The binder covers a patch of the phosphohistidine phosphatase SixA, from Pseudomonadota, where greasy side chains on strands and helices lie beside polar loops and exposed backbone. All structures and binding outcomes here are computed, not measured.

Target: MDLILWRHADAVDSSPDHLRPLSAKGVDQATRVANWLKLSLPQQHYRLIVSPALRTQSTARALSEHFETNRLLAVGGSAEDIIKASQWPHSPLPVIIVGHQPTLGQVASLLIAGQKDSWSIKKGAIWWLTYRERRDSPQVVLRAVLNPDMV

Starting binder: MSELERREEEAVERMVDVMRRRGASSEDAEGAVRSIRRYISEFPPDEIPVKEILRVLDGLGDAKFTSEDIGYILGEANDLLILMLRRKAEQ

Co-folded model of the target and the binder:
């Protein structure tokens, strides 16, 4: 199974929080990462699950106009709810989660290292995790970290 | 020195700086980053050697890394790998 954690791109500092739009920098970040994802994934062969915040919605739209909105991914949500929503470790499709810190870093650390920590994930970046069976042992592999300025 | 080589050295320096801020000696931090560089070059290009990197950080016994530091170091190691692959492709 593939799980792709995508932190929303840069957003303007405005109120209310849930309506903060992407900055011009953020639009560019989301576009660059989305173009890379389009080349790296089978066209339309994934689940895209997105927090209700405008900045996460706008980030996801760089990849697709069609996605699921899940309020449990909102600011203040739990890593456990994200893991459950993704159907980890047994989703039939790759799953892309567009969300927030610190929760995405907590998902990454919990799945990779077995402890819920606040690993840093940069704005607009993805962390691509793979669950696989190897020699009768399950493994969680960090396949890629893609920061927007590297694409 | 090429632009890619410069960016590689900048990623190396950022990792060394974090390790030193957390209590590692310059010698130990530089040795740790050399080990990380070796691991990322030895692993498949689509796999980051997280357990190996965490083991290197545990080997810096006097250093006290925060959770944010670990995520930062993993990201810098990934960026270093990308830069190394791009430089190799330009040769």
């Amino acid at each position: 199974m593939d799980l792709i954690l995508w932190r929303h791109a840069d957003a303007v500092d405005s109120s209310p929080d849930h309506l903060r739009p992407l900055s011009a920098k953020g639009v560019d970040q989301a576009t660059r990462v989305a173009n890379w994802l389009k080349l790296s994934l089978p066209q339309q062969h994934y689940r895209l699950i997105v927090s209700p915040a405008l900045r996460t919605q706008s980030t996801a739209r760089a990849l697709s106009e069609h996605f699921e909105t899940n309020r449990l991914l909102a600011v203040g949500g739990s890593a456990e709810d994200i893991i459950k929503a993704s159907q980890w470790p047994h989703s039939p499709l790759p799953v892309i989660i567009v969300g927030h810190q610190p929760t995405l870093g907590q998902v990454a650390s919990l799945l990779i290292a077995g402890q819920k920590d606040s690993w840093s994930i940069k704005k607009g970046a993805i962390w691509w995790l793979t669950y696989r069976e190897r020699r009768d042992s399950p493994q969680v592999v960090l396949r890629a970290v893609l920061n927007p300025d590297m694409v | 020195m090429s632009e890619l080589e410069r960016r590689e050295e900048e990623a190396v320096e950022r990792m060394v700086d974090v390790m030193r801020r957390r209590g590692a000696s310059s010698e130990d931090a530089e040795g740790a980053v050399r080990s990380i560089r070796r691991y990322i070059s030895e692993f498949p290009p689509d796999e980051i050697p997280v357990k190996e990197i965490l083991r290197v950080l545990d080997g810096l016994g006097d250093a006290k890394f925060t959770s944010e530091d670990i995520g930062y170091i993993l990201g810098e190691a990934n960026d270093l790998l990308i830069l190394m692959l791009r430089r190799k492709a330009e040769q």

Every edit is to the binder, a 91-residue minibinder, and each variant is built on and compared with the best design so far.

Problem: How does the starting design fare with L54E, I70R, G71A and D79A?

Solution: Computed binding goes down, and no reliable complex emerges. L54, I70 and G71 originally face the target's A113, W119 and W127, so added charge or bulk may fit poorly there. Alanine also cannot make D79's hydrogen bond to target N147.

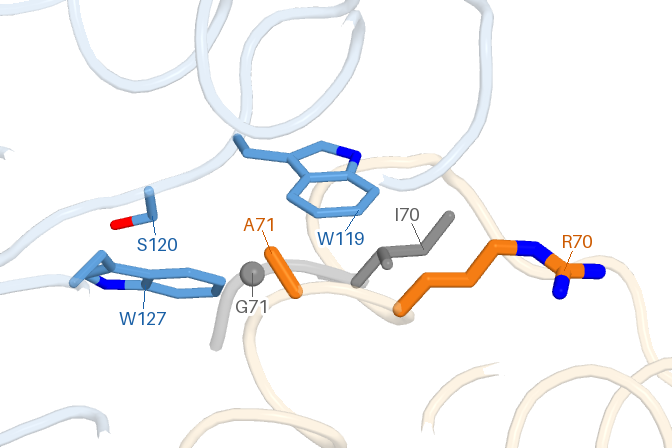
Binder edits G71A and I70R near target W119, S120 and W127, with old side chains gray, new ones orange and target residues blue. These views use one predicted model apiece and draw its polar contacts as dashes; the description keeps to bonds found in a majority of the models.

Problem: What do D46P, I70E, D79E and R86I do?

Solution: They are predicted to diminish binding, leaving the binder's placement uncertain. Glutamate puts charge where I70 meets target W119, and isoleucine cannot reproduce R86's hydrogen bond to the target's M150 backbone. No single edit can be blamed.

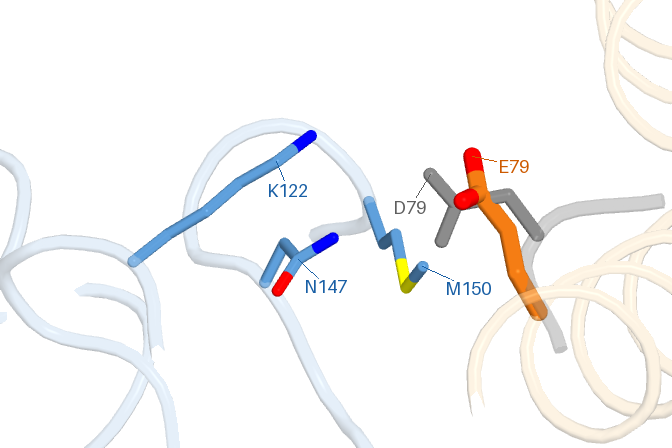
D79E with target K122, N147 and M150.

Problem: Are I48M, S67T, I82V and R86V tolerated?

Solution: This variant underperforms in silico, again without a trustworthy arrangement. Beforehand, I48 rests against target L142 and A144, S67 hydrogen-bonds to target D117, and I82 and R86 hold target M150. The valines may offer M150 too little.

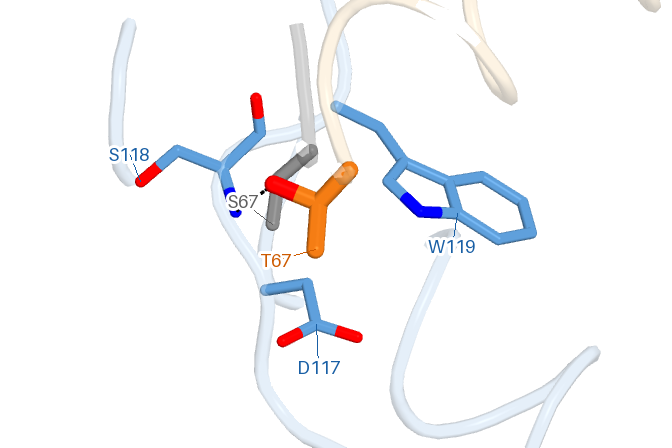
S67T with target D117, S118 and W119.

Problem: What follows from N78S and I82M, both in helix 4?

Solution: Computed binding goes up sharply, and both edits are kept. Serine preserves asparagine's hydrogen bond to the target's V145 backbone with less bulk. Flexible methionine reaches target L146 as well as M150, while binder Y72 gains contact with target K122. Together the edits may seat the helix more snugly.

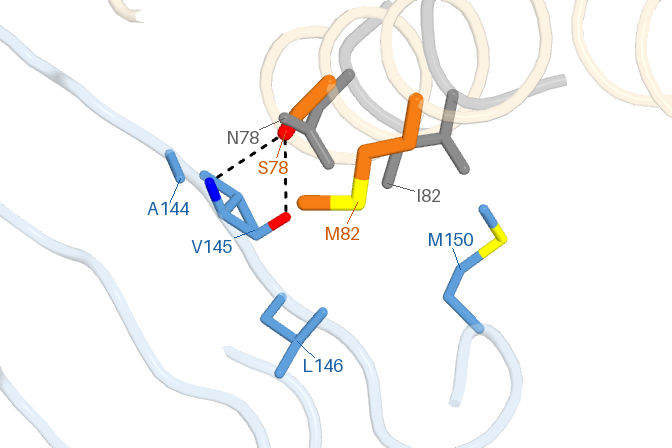
N78S and I82M with target A144, V145, L146 and M150.

Problem: How do E47H, in a loop, and L74F, in helix 4, fare?

Solution: They are expected to hurt badly. H47 loses the salt bridge to target R132. F74 touches target L142 in addition to W119 and W127, but binder E76 and D79 lose their links to target K122 and N147. The larger ring may displace the helix.

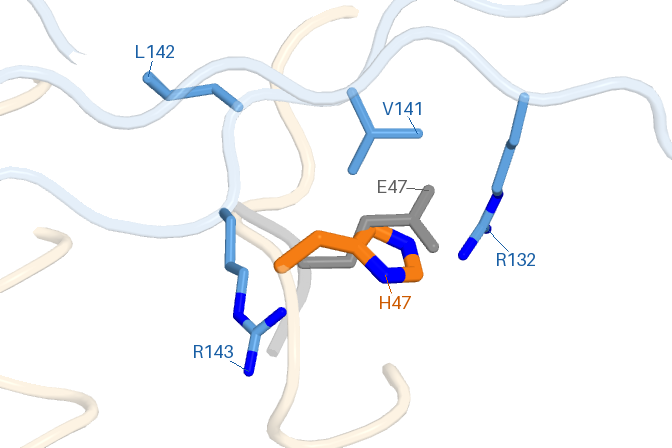
E47H with target R132, V141, L142 and R143.

Problem: What about R7L, E47M, L74V and R86Q?

Solution: Computed binding goes down. M47 cannot pair with target R132, the shorter V74 reaches target W127 but not W119, and Q86 lets go of the target's M150 backbone. L7 loses only a faint contact.

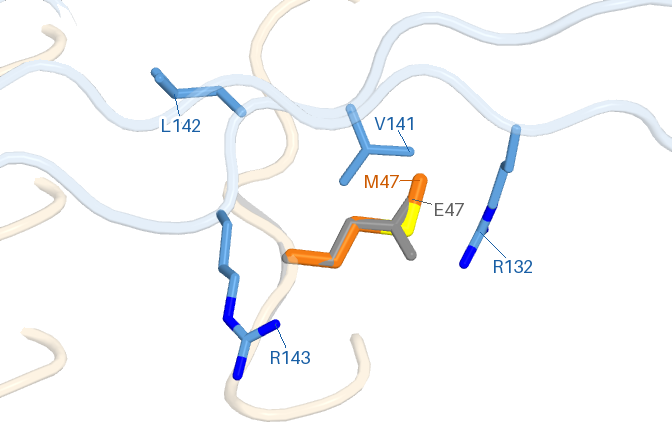
E47M with target R132, V141, L142 and R143.

Problem: What happens with D46W, I48Y, I70M and L83W?

Solution: The variant underperforms severely in silico and yields no dependable complex. Large rings replace D46 and I48, beside the target's L142 strand, and L83, against target M150. Crowding is a plausible cause, though unconfirmed.

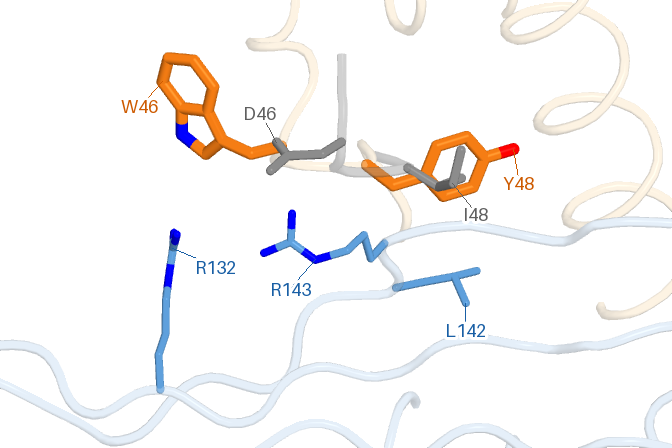
I48Y and D46W with target R132, L142 and R143.

Problem: What is the effect of K51P in helix 3 and L81K in helix 4?

Solution: The pair is predicted to boost binding and is carried forward. Neither position consistently touches the target, before or after, so contacts do not explain the gain. An effect on the binder's own fold is possible.

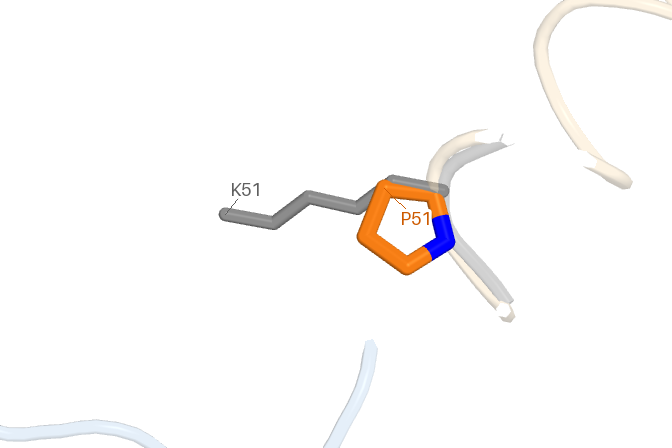
K51P, with no target residue near enough to draw.

Problem: How do I70R and Y72Q affect the design?

Solution: They are expected to hurt. R70 only grazes target W119, against which isoleucine sits closely. Q72 keeps the backbone hydrogen bond to target S120 but loses the ring's contact with target K122. Both trade nonpolar contact for polarity, which may explain the drop.

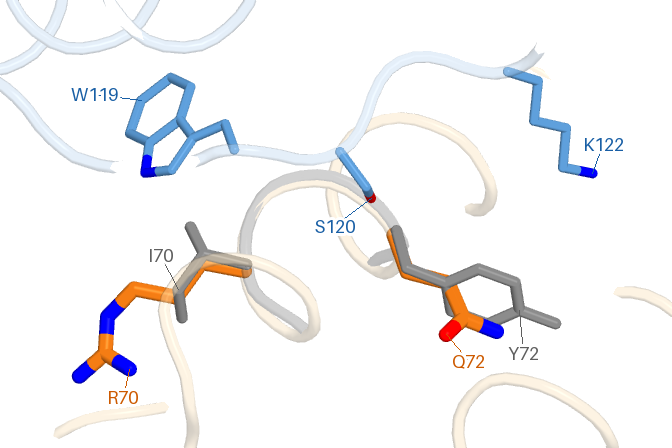
Y72Q and I70R with target W119, S120 and K122.

Problem: What comes of V50A, E68Q, L74I and D79S?

Solution: This variant outperforms in silico and becomes the best design so far. A50 keeps target L142 but releases I112. Q68 lies against target S120 and hydrogen-bonds to the S118 backbone. I74 retains both target tryptophans, and binder L54 now meets W119. S79 gives up the bond to target N147, which thus seems dispensable. The credit cannot be divided.

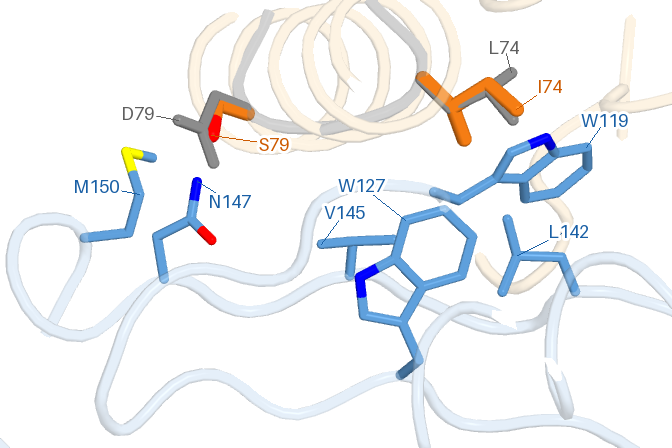
L74I and D79S with target W119, W127, L142, V145, N147 and M150.

Problem: What if Q68E, I74L, S79D and K81L restore the starting residues at those positions?

Solution: Computed binding goes down. E68 loses the bond to the target's S118 backbone, D79 does not recover target N147, and binder Y72 and E76 both release target K122. L74 keeps the same partners, and L81 stays off the interface. The newer residues seem useful as a group.

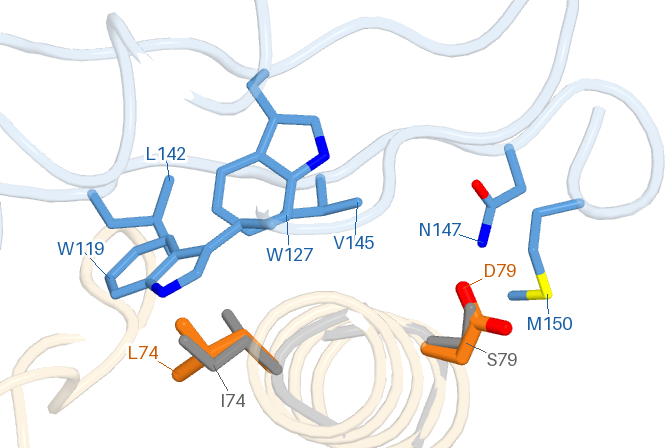
I74L and S79D with target W119, W127, L142, V145, N147 and M150.

Problem: How does E47H fare alongside D58S, in helix 3?

Solution: Predicted binding is about unchanged, and the edits are not adopted. H47 keeps target V141 but forfeits salt bridges to R132 and R134, while position 58 has no lasting target contact. The bridges appear expendable, which points to L74F in the earlier large drop, although the surrounding design differs.

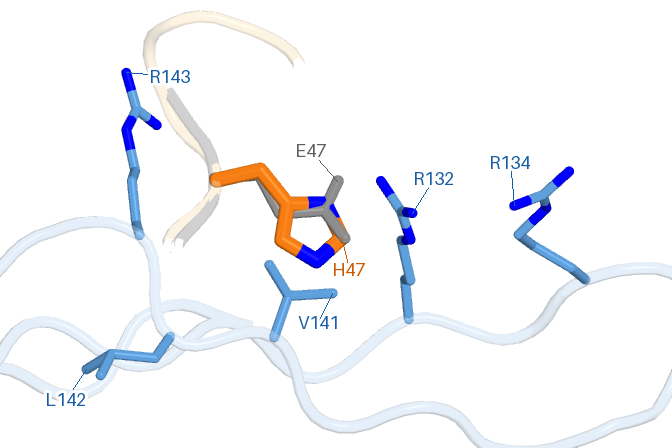
E47H with target R132, R134, V141, L142 and R143.

Problem: What do Q68P and I70V do near the start of helix 4?

Solution: Computed binding holds roughly steady, so the best design so far stands. P68 loses the bond to target S118 but keeps its backbone bond to S120, and proline often suits a helix's first turn. V70 still meets target W119, suggesting that a smaller nonpolar residue suffices.

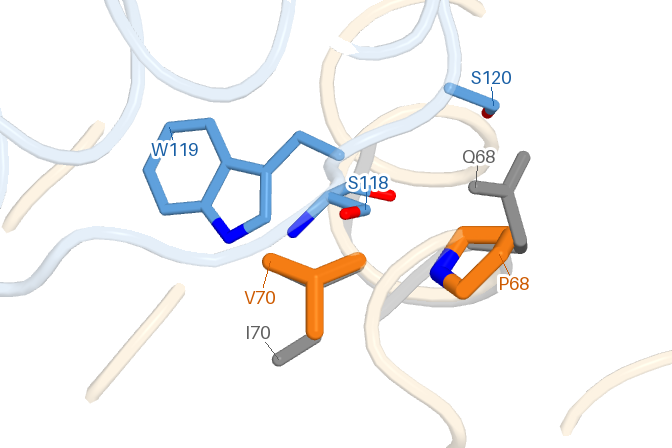
Q68P and I70V with target S118, W119 and S120.

Problem: What is the result of D46E and S78Y?

Solution: They are predicted to diminish binding greatly. E46 brushes the target just as aspartate does. Y78 spreads over target A144, V145, L146 and M150 but loses the V145 backbone bond, and binder Y72 and E76 part from target K122. The ring probably wedges the helix out of position.

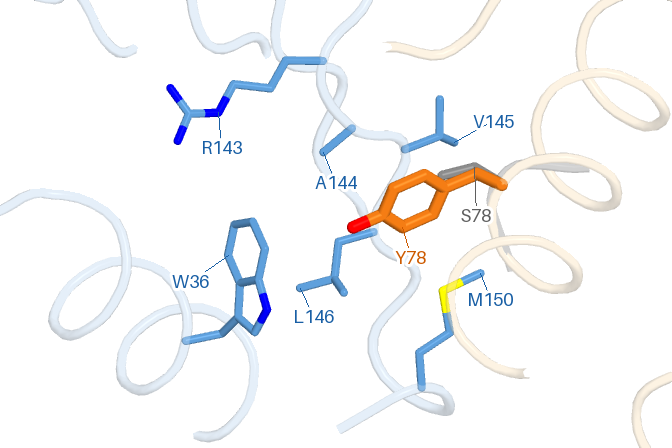
S78Y with target W36, R143, A144, V145, L146 and M150.

Problem: How do I48L, E76D, S78T and R86E fare?

Solution: Computed binding goes down steeply. L48 keeps its hold on target L142, but the shorter D76 loses the salt bridge to target K122. T78, despite its hydroxyl, misses the target's V145 backbone. E86 cannot donate arginine's hydrogen bond, and binder M82 and L83 also leave target M150. These losses probably add up.

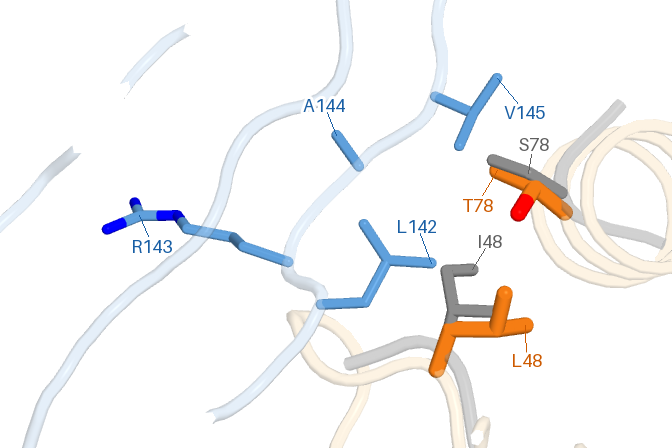
S78T and I48L with target L142, R143, A144 and V145.

The best design overall carries V50A, K51P, E68Q, L74I, N78S, D79S, L81K and I82M. Its predicted binding is far better than the start's, and its interface is modelled with confidence.

Final binder: MSELERREEEAVERMVDVMRRRGASSEDAEGAVRSIRRYISEFPPDEIPAPEILRVLDGLGDAKFTSQDIGYIIGEASSLKMLMLRRKAEQ

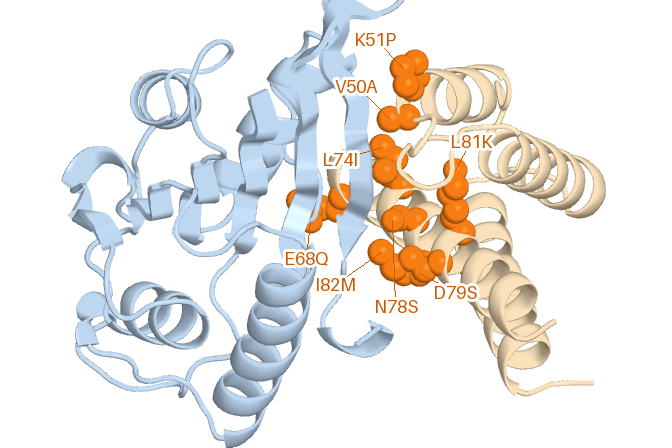
The final complex, with the target pale blue, the binder pale orange and side chains that differ from the start as orange spheres.

The predictions favor a binder that lays helix 4 across the target's W119, W127, V145 and M150, while binder I48 pairs backbone to backbone with target L142. They favor aliphatic side chains at binder positions 70 and 74 against the tryptophans, and a small serine at 78 bonding to the V145 backbone. Around target M150 they favor S79, M82, L83 and the hydrogen-bonding R86, and at target K122, the ring of Y72 and the reach of E76. Binder positions 47 and 68 look more forgiving.

The features to avoid are charge at 70, large rings at 48, 74, 78 or 83, and edits that loosen the hold on target K122 or the V145 backbone. Because every variant combines edits, these preferences remain inferences.